# Shaping a minibinder for a Desulfovibrio carrier domain

How can a small protein grip a surface where oily side chains sit right beside acidic ones? Covering the oily groups is usually favorable, but burying a carboxylate or a backbone polar group without a partner carries a cost. That is the problem posed by this site on a carrier domain-containing protein from Desulfovibrio.

Target sequence: MRYDEISLKVREIVAHLFERDAATLSDDTLLMQDLPCESIDLLEVGVQLGATFHIFVDEERAFLRSLRYQLASAPDAAAFLREHYGHLDEARRQQLAAYYTDADGMALQSPLTLGDIAHWVEQALAATRQDA

Starting binder, 93 residues: HSKLSKKEKEKMIEYFAELFYDEAYDVLDYILENINDPKVKEAAKKLIESGFDEEAFKELVKAAEETDDKELIYKVKKLYKIFKELKELKENN

Structure prediction before any mutation:
């Protein structure tokens, strides 16, 4: 399945769940800030992703769950992200590292985007693909 | 070839069911500790005691809808929606 098709299906799932027009959503849409999304909503997104794509949804990686705490425990954030979040490109990994390194005491919301989910789904589909 | 075998799909459904119960018990524990409405509390207890019987779930939804607590109503209705989605996935496997 092509990335554009995956990204569209992810947007359609989220649009339906939040009663939005899919055309107003993009890879840059912030789930926790723009919808907004709560943990119970992410659970339903996960269920619908599994049902739609026929994949086992690893919410830890797909939804960046606990990423803040994972990075706080990692001696090298860039290396950790390369090893565990390889579905994200280098620019996005650098952005996430910078976001969570700004520890000025503010309550940080998850920076999860629809693009992050779509890239995870693309990697999951590639890993479960059986070649003819 | 399908992307998931029938056995793998069953494991996926069980995984989501475990996540569902974790979320559901967080909400039910919150109700029992913090919500003063006796109909909501009684319906929450019945849902736990019944092992998540669907009729008991519907009673909790109805009790929540009779309050003016919009966040409670939203969460309880969402839990019920996900419960039904998981049942449907299991029945279609």
């Amino acid at each position: 399945m092509r990335y554009d098709e995956i990204s569209l299906k992810v947007r359609e799932i989220v649009a339906h769940l939040f009663e939005r027009d899919a055309a107003t959503l993009s890879d840059d849409t912030l789930l926790m800030q723009d919808l907004p999304c709560e943990s119970i909503d992410l659970l339903e997104v996960g269920v619908q992703l599994g049902a739609t794509f026929h994949i086992f949804v690893d919410e830890e990686r797909a939804f960046l769950r606990s990423l803040r705490y994972q990075l706080a425990s990692a001696p090298d954030a860039a290396a950790f992200l390369r090893e565990h979040y390889g579905h994200l490109d280098e620019a996005r990994r650098q952005q996430l590292a910078a976001y969570y390194t700004d520890a000025d005491g503010m309550a940080l919301q998850s920076p999860l985007t629809l693009g992050d989910i779509a890239h995870w789904v693309e990697q999951a589909l590639a890993a479960t693909r059986q070649d003819a | 070839h399908s992307k998931l075998s029938k056995k793998e799909k069953e494991k996926m459904i069980e995984y989501f069911a475990e996540l569902f119960y974790d979320e559901a018990y967080d909400v039910l524990d919150y109700i029992l500790e913090n919500i003063n409405d006796p109909k909501v509390k009684e319906a929450a207890k019945k849902l736990i005691e019944s092992g998540f019987d669907e009729e008991a779930f519907k009673e909790l939804v109805k009790a929540a809808e009779e309050t003016d607590d919009k966040e409670l109503i939203y969460k309880v209705k969402k839990l019920y929606k996900i419960f039904k989605e998981l049942k449907e996935l299991k029945e279609n496997n």

The binder approaches mainly with helices 1 and 4. Helix 4 faces the target's acidic E38, D41 and E44 and its nonpolar I40. Helix 1 lies across the target's L43, G46 and V47 and reaches the stretch from F56 to E59.

Every structure and outcome here comes from computation, not from an assay. Each step edits the binder and is compared with the parent sequence, the best design up to that point.

## 1. F16R

F16R is predicted to be advantageous, and becomes the parent sequence. In helix 1, the phenylalanine rested against target G46, V47 and V57. Arginine keeps the G46 contact, hydrogen bonds to the target's L43 backbone and forms a salt bridge with its E59. Binder Y15 also gains a hydrogen bond to the E59 backbone. This apparently oily spot seems to suit a long side chain with a polar, positive tip.

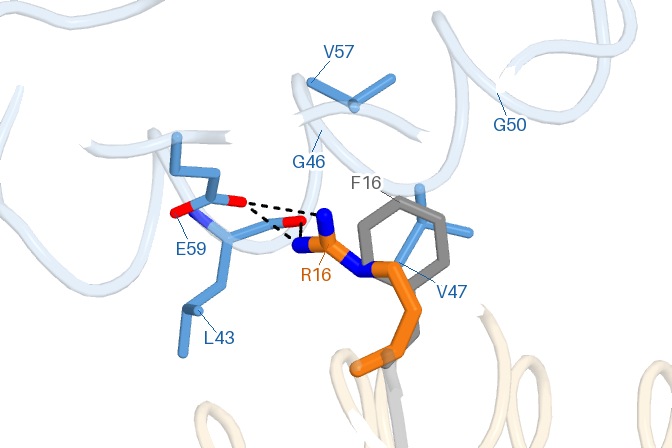
F16R among target L43, G46, V47, G50, V57 and E59, with the old side chain gray, the new one orange and target residues blue. In every panel, a dashed line is a polar contact in that particular model; the text follows the consensus of the predictions, so the two can differ.

## 2. L4F/E8D

L4F/E8D is computed to be unfavorable and is dropped. In the binder's opening loop, L4 lay against target H54 and I55, whereas phenylalanine only grazes F56. Shortening E8 in helix 1 removes its faint contact with that same F56. The binder shifts, making new contacts but losing the backbone hydrogen bonds of its Y15 and R16. Either edit could be responsible.

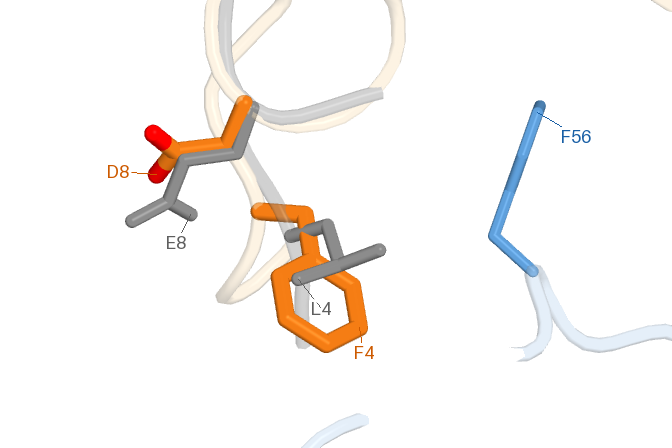
L4F/E8D near target F56, with the old binder laid onto the new pose.

## 3. L4M/R16F

L4M/R16F is predicted to be severely damaging, so the parent sequence stays. The model cannot place this binder reliably, leaving no new contacts to interpret. Phenylalanine cannot supply arginine's salt bridge to target E59, but the starting design docked with F16, so that reversal alone may not explain the result.

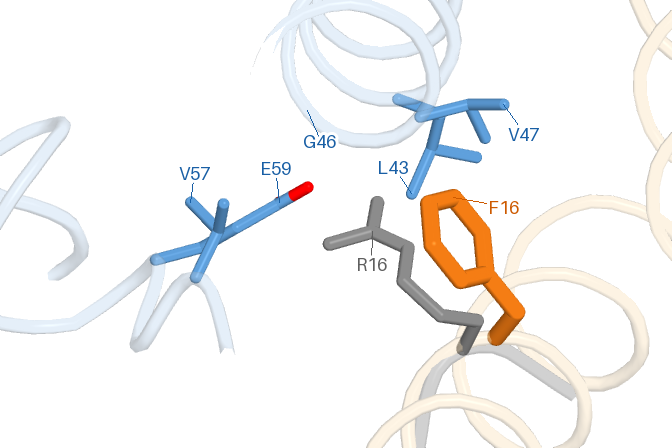
R16F laid onto the earlier design's pose, near target L43, G46, V47, V57 and E59.

## 4. L4M/K75I

L4M/K75I is expected to hurt and is not kept. Methionine preserves the contacts with target H54 and I55 and adds F56. In helix 4, isoleucine gives up the lysine's salt bridge to target E38 for a glancing touch on I40. The lost charge pair is a plausible cause, though the edits are not separated.

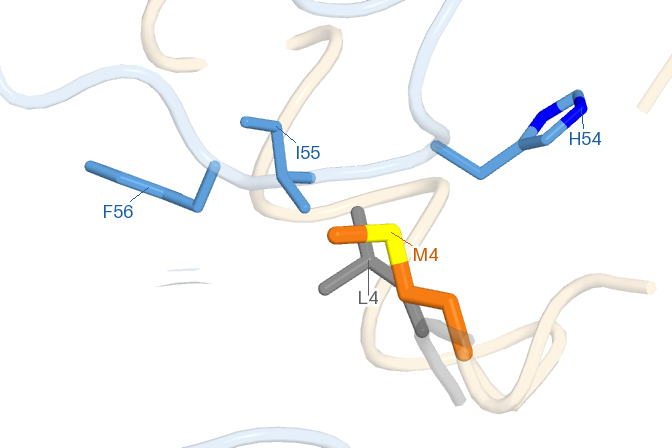
L4M beside target H54, I55 and F56.

## 5. K78R

K78R is predicted to destabilize the complex greatly and is discarded. The helix 4 lysine lay along target I40 and E44 while pairing its charge with D41 and E44. Arginine is also positive, yet no dependable binding arrangement emerges, so contacts cannot tell us why.

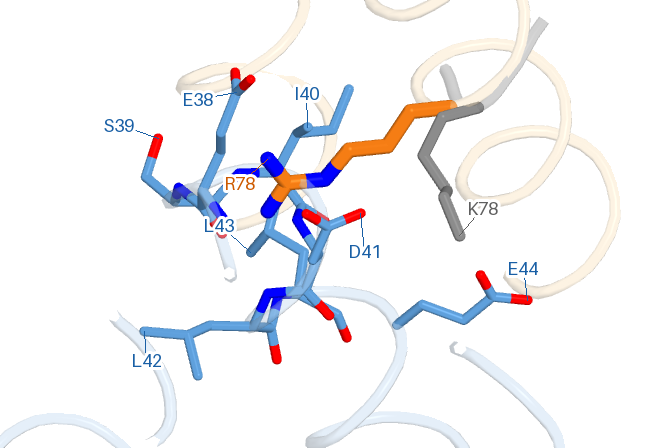
K78R laid onto the earlier design's pose, near target E38 through E44.

## 6. H1S/M12H

H1S/M12H is computed to be highly favorable, and both edits enter the parent sequence. The terminal histidine only brushed target H54, and serine makes no lasting contact. In helix 1, M12 lay against target F56. Histidine keeps that contact, extends it to V57 and hydrogen bonds to the V57 backbone, as binder R16 now does too. A ring that both packs and hydrogen bonds is the likelier source of the gain, although neither edit is tested alone.

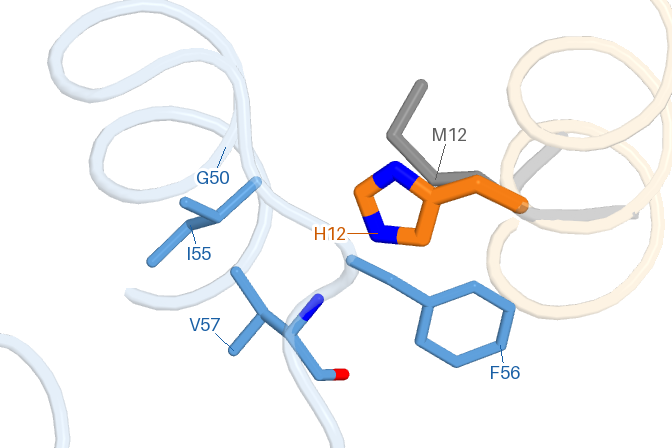
M12H beside target G50, I55, F56 and V57.

## 7. K3N/E85M

K3N/E85M is expected to help, and the pair is carried forward. Loop residue K3 hardly reached target H54 and T128, while asparagine settles against both and hydrogen bonds to the F53 backbone. In helix 4, E85 hydrogen bonded to target Q48 but sat close to the like charge of E44. Methionine trades that bond for neutral contact with E44, V47 and Q48. Better loop anchoring and relief of repulsion may both contribute.

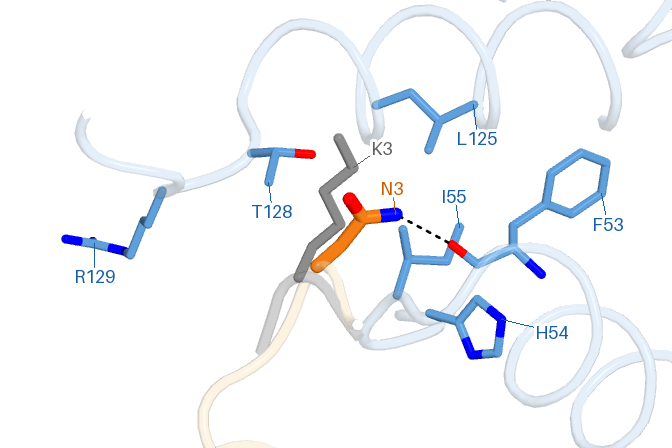
K3N among target F53, H54, I55, L125, T128 and R129.

## 8. L19F/L89E

L19F/L89E is predicted to be very damaging and is left behind. In helix 1, phenylalanine retains leucine's contacts with target L43 and E59 and also reaches R65. Near the end of helix 4, glutamate loses L89's light touch on target V47. Binder N3 loses its hold on the target as well, suggesting that a local change can unsettle a distant part of the interface.

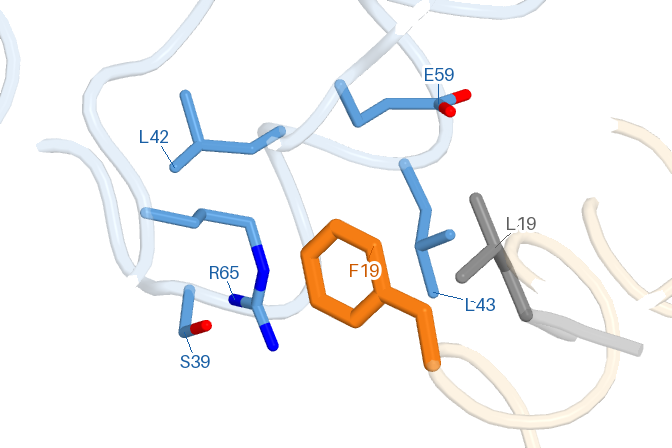
L19F near target S39, L42, L43, E59 and R65.

## 9. K11A

K11A is predicted to be tolerated, with no clear gain, so the parent sequence is unchanged. Lysine and alanine alike only skim target F56 from helix 1. The long charged side chain apparently contributes little here.

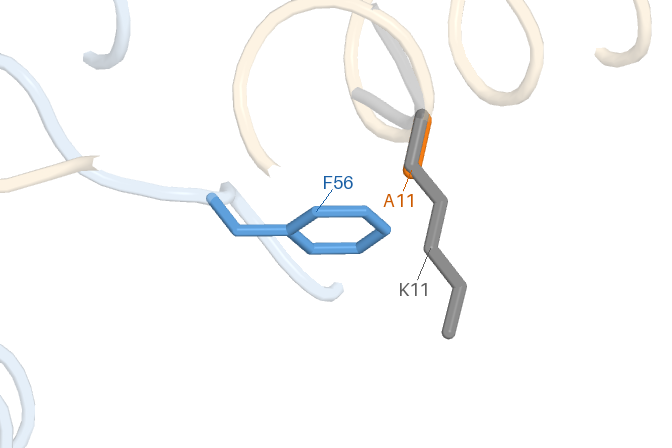
K11A near target F56.

## 10. H12F/E23Q

H12F/E23Q is computed to be strongly unfavorable and is not retained. Phenylalanine still meets target F56, but it loses contact with V57 and cannot make the hydrogen bonds that H12 forms with the I55 and V57 backbone in the parent sequence. Further along helix 1, glutamine keeps E23's hydrogen bond to target S39 but leaves I40. The missing backbone bonds are a likely cost, though the charge removed at 23 may also matter.

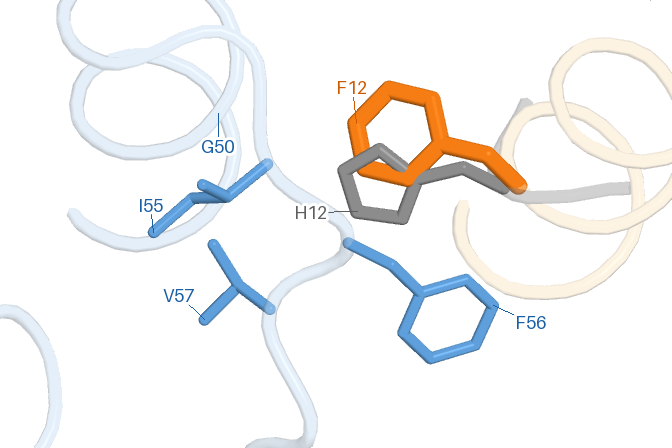
H12F beside target G50, I55, F56 and V57.

## 11. F20G

F20G is predicted to destabilize the complex, and the phenylalanine stays. Its ring covered target L43, which glycine scarcely reaches, and binder K78 and I82 also stop packing against target E44. Glycine probably leaves a gap and may loosen helix 1.

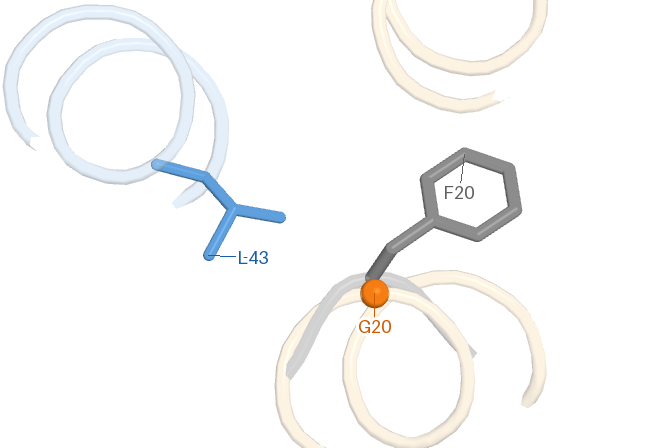
F20G beside target L43.

## 12. D22E

D22E is computed to be neutral and is not adopted. The helix 1 aspartate had no persistent partner, and the longer glutamate just grazes target R65. Bringing opposite charges near each other yields no salt bridge here.

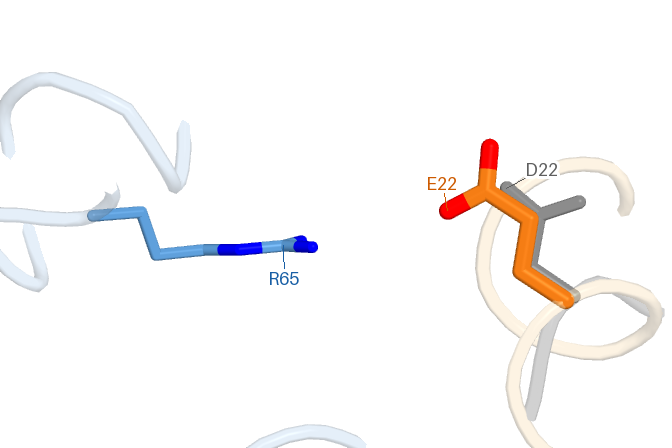
D22E near target R65.

## 13. K11A/L47V

K11A/L47V is expected to make little difference, and the parent sequence stands. Alanine again only skims target F56. Binder position 47, in helix 2, makes no regular target contact as either leucine or valine.

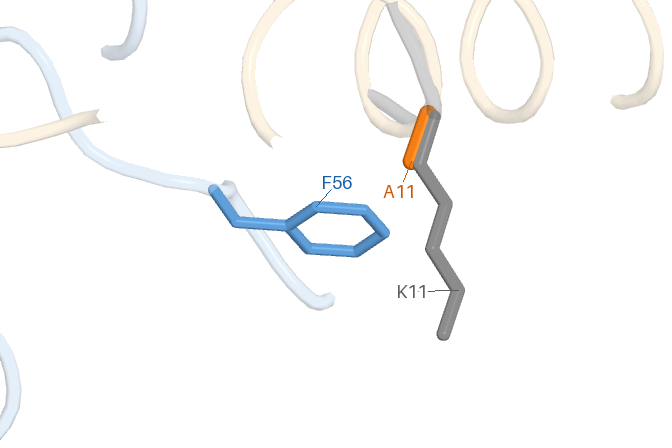
K11A, from the paired edit, near target F56.

## 14. T67S/K75R

T67S/K75R is predicted to be tolerated but earns no place in the parent sequence. Loop position 67 stays clear of the target with either residue. Arginine at 75 preserves the salt bridge to target E38. Together with step 4, this suggests that positive charge matters more here than exact shape.

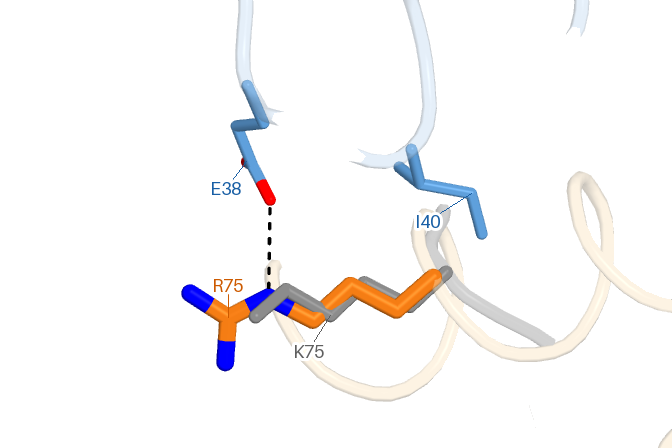
K75R near target E38 and I40.

## 15. K78R

K78R, now on the updated parent sequence, is expected to hurt and is again discarded. This time the binder docks, with arginine keeping the salt bridges to target D41 and E44 and the contact with I40, and also reaching target L17. These contacts do not explain the loss, but the predictions prefer lysine in both backgrounds.

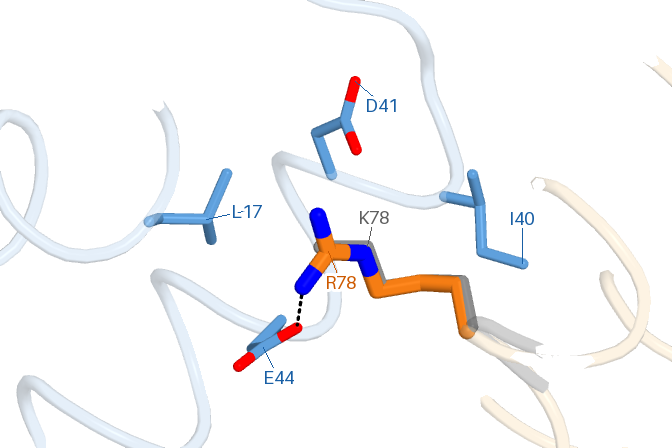
K78R among target L17, I40, D41 and E44.

## 16. H12L/L19I

H12L/L19I is predicted to destabilize the complex substantially, so neither edit is kept. Leucine at 12 contacts only target F56 and forfeits the backbone hydrogen bonds, much as phenylalanine did. Isoleucine at 19 keeps target L43 and E59 and adds R65, while binder N3 loses its bond to the F53 backbone. The pattern again points to a polar ring at 12, but both replacements at 19 also occur in much poorer designs.

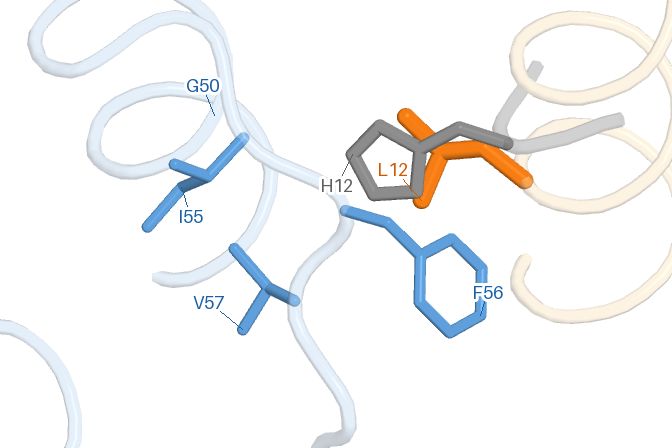
H12L beside target G50, I55, F56 and V57.

## 17. R16K/Y74F

R16K/Y74F is expected to hurt badly and is set aside. Lysine maintains the salt bridge to target E59 and the hydrogen bond to the V57 backbone. In helix 4, removing the tyrosine hydroxyl erases a hydrogen bond to target D41, and the remaining ring makes only faint contact. Binder N3 and H12 also lose bonds to the target backbone. The hydroxyl may be important, but lysine could share the blame.

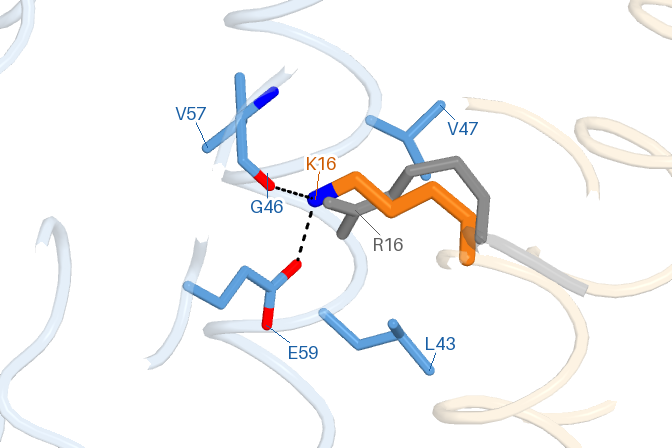
R16K among target L43, G46, V47, V57 and E59.

## 18. E23D/L79V

E23D/L79V is computed to be highly unfavorable, leaving the parent sequence in place. Aspartate keeps the hydrogen bond to target S39 and the contacts with I40 and L43. In helix 4, valine nearly loses the contact that leucine made with I40. Binder H12 and R16 both release the target's V57 backbone, so shorter side chains at this end may alter how the whole helix sits.

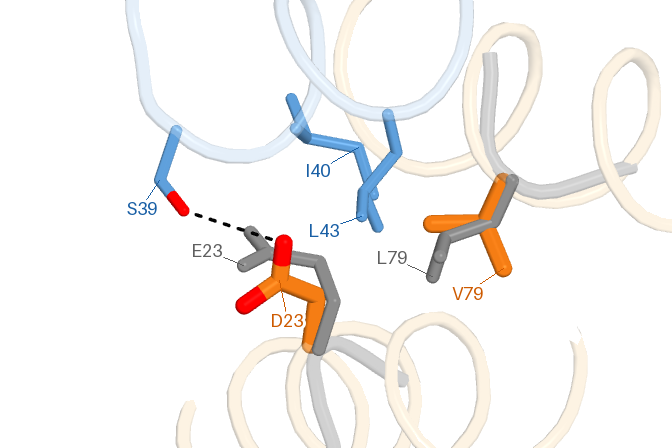
E23D/L79V near target S39, I40 and L43.

## 19. R16G

R16G is predicted to be severely damaging and is not carried forward. Glycine abandons the target's G46, the V57 backbone and the E59 salt bridge, and binder N3 also comes away. This single edit shows how much the modelled complex depends on position 16, probably through both its contacts and its support of the helix.

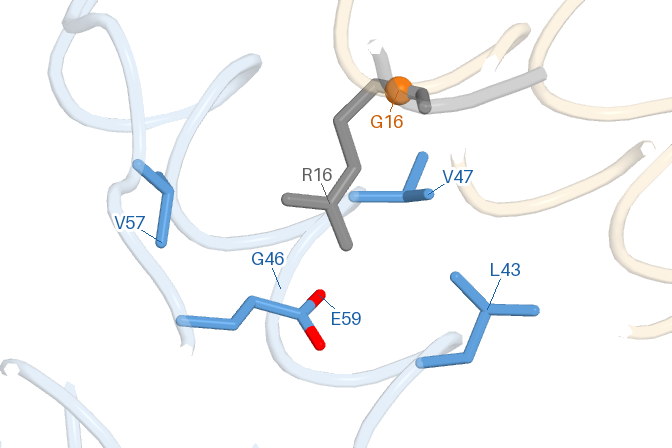
R16G near target L43, G46, V47, V57 and E59.

## What this target wants

The best design comes from step 7. It carries H1S, K3N, M12H, F16R and E85M, and is predicted to be far more favorable than the start, with a confidently modelled interface.

Final binder: SSNLSKKEKEKHIEYRAELFYDEAYDVLDYILENINDPKVKEAAKKLIESGFDEEAFKELVKAAEETDDKELIYKVKKLYKIFKMLKELKENN

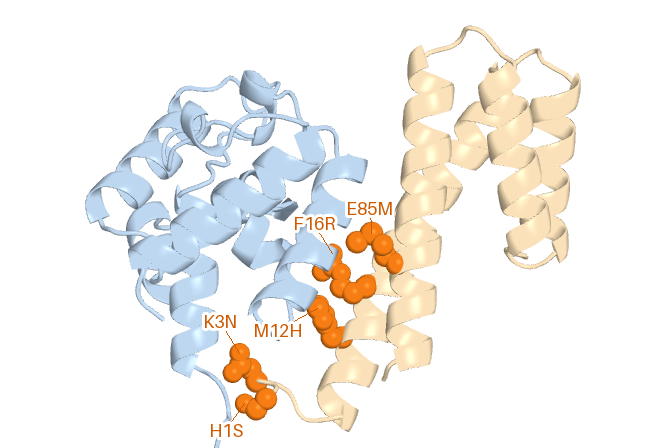
The final complex, with the target pale blue, the binder pale orange and side chains that differ from the start as orange spheres.

The predictions favor polar side chains that reach the target's backbone from F53 to E59. Binder R16 has the clearest support, joining a backbone hydrogen bond to a salt bridge with target E59. H12, Y15 and N3 bond along the same stretch, though H12 and N3 were only tested alongside other edits.

Opposite the target's acidic E38, D41 and E44, they favor positive charge: lysine or arginine at binder position 75, and lysine at 78. The untested K81 also pairs with target E44. The best design keeps the Y74 hydroxyl for target D41 and places neutral methionine at 85, beside target E44 and V47.

Over target I40 and L43, the favored design retains the nonpolar bulk of binder L19, F20, L79 and I82, with E23 bonding to target S39. Binder L4 rests on target H54 and I55, while positions 11, 22, 47 and 67 accept the changes tried.

The predictions argue against glycine at 16 or 20 and arginine at 78. Less directly, they discourage purely nonpolar residues at 12, 16, 74 or 75, an acid at 85, and added contacts that come at the expense of the backbone hydrogen bonds.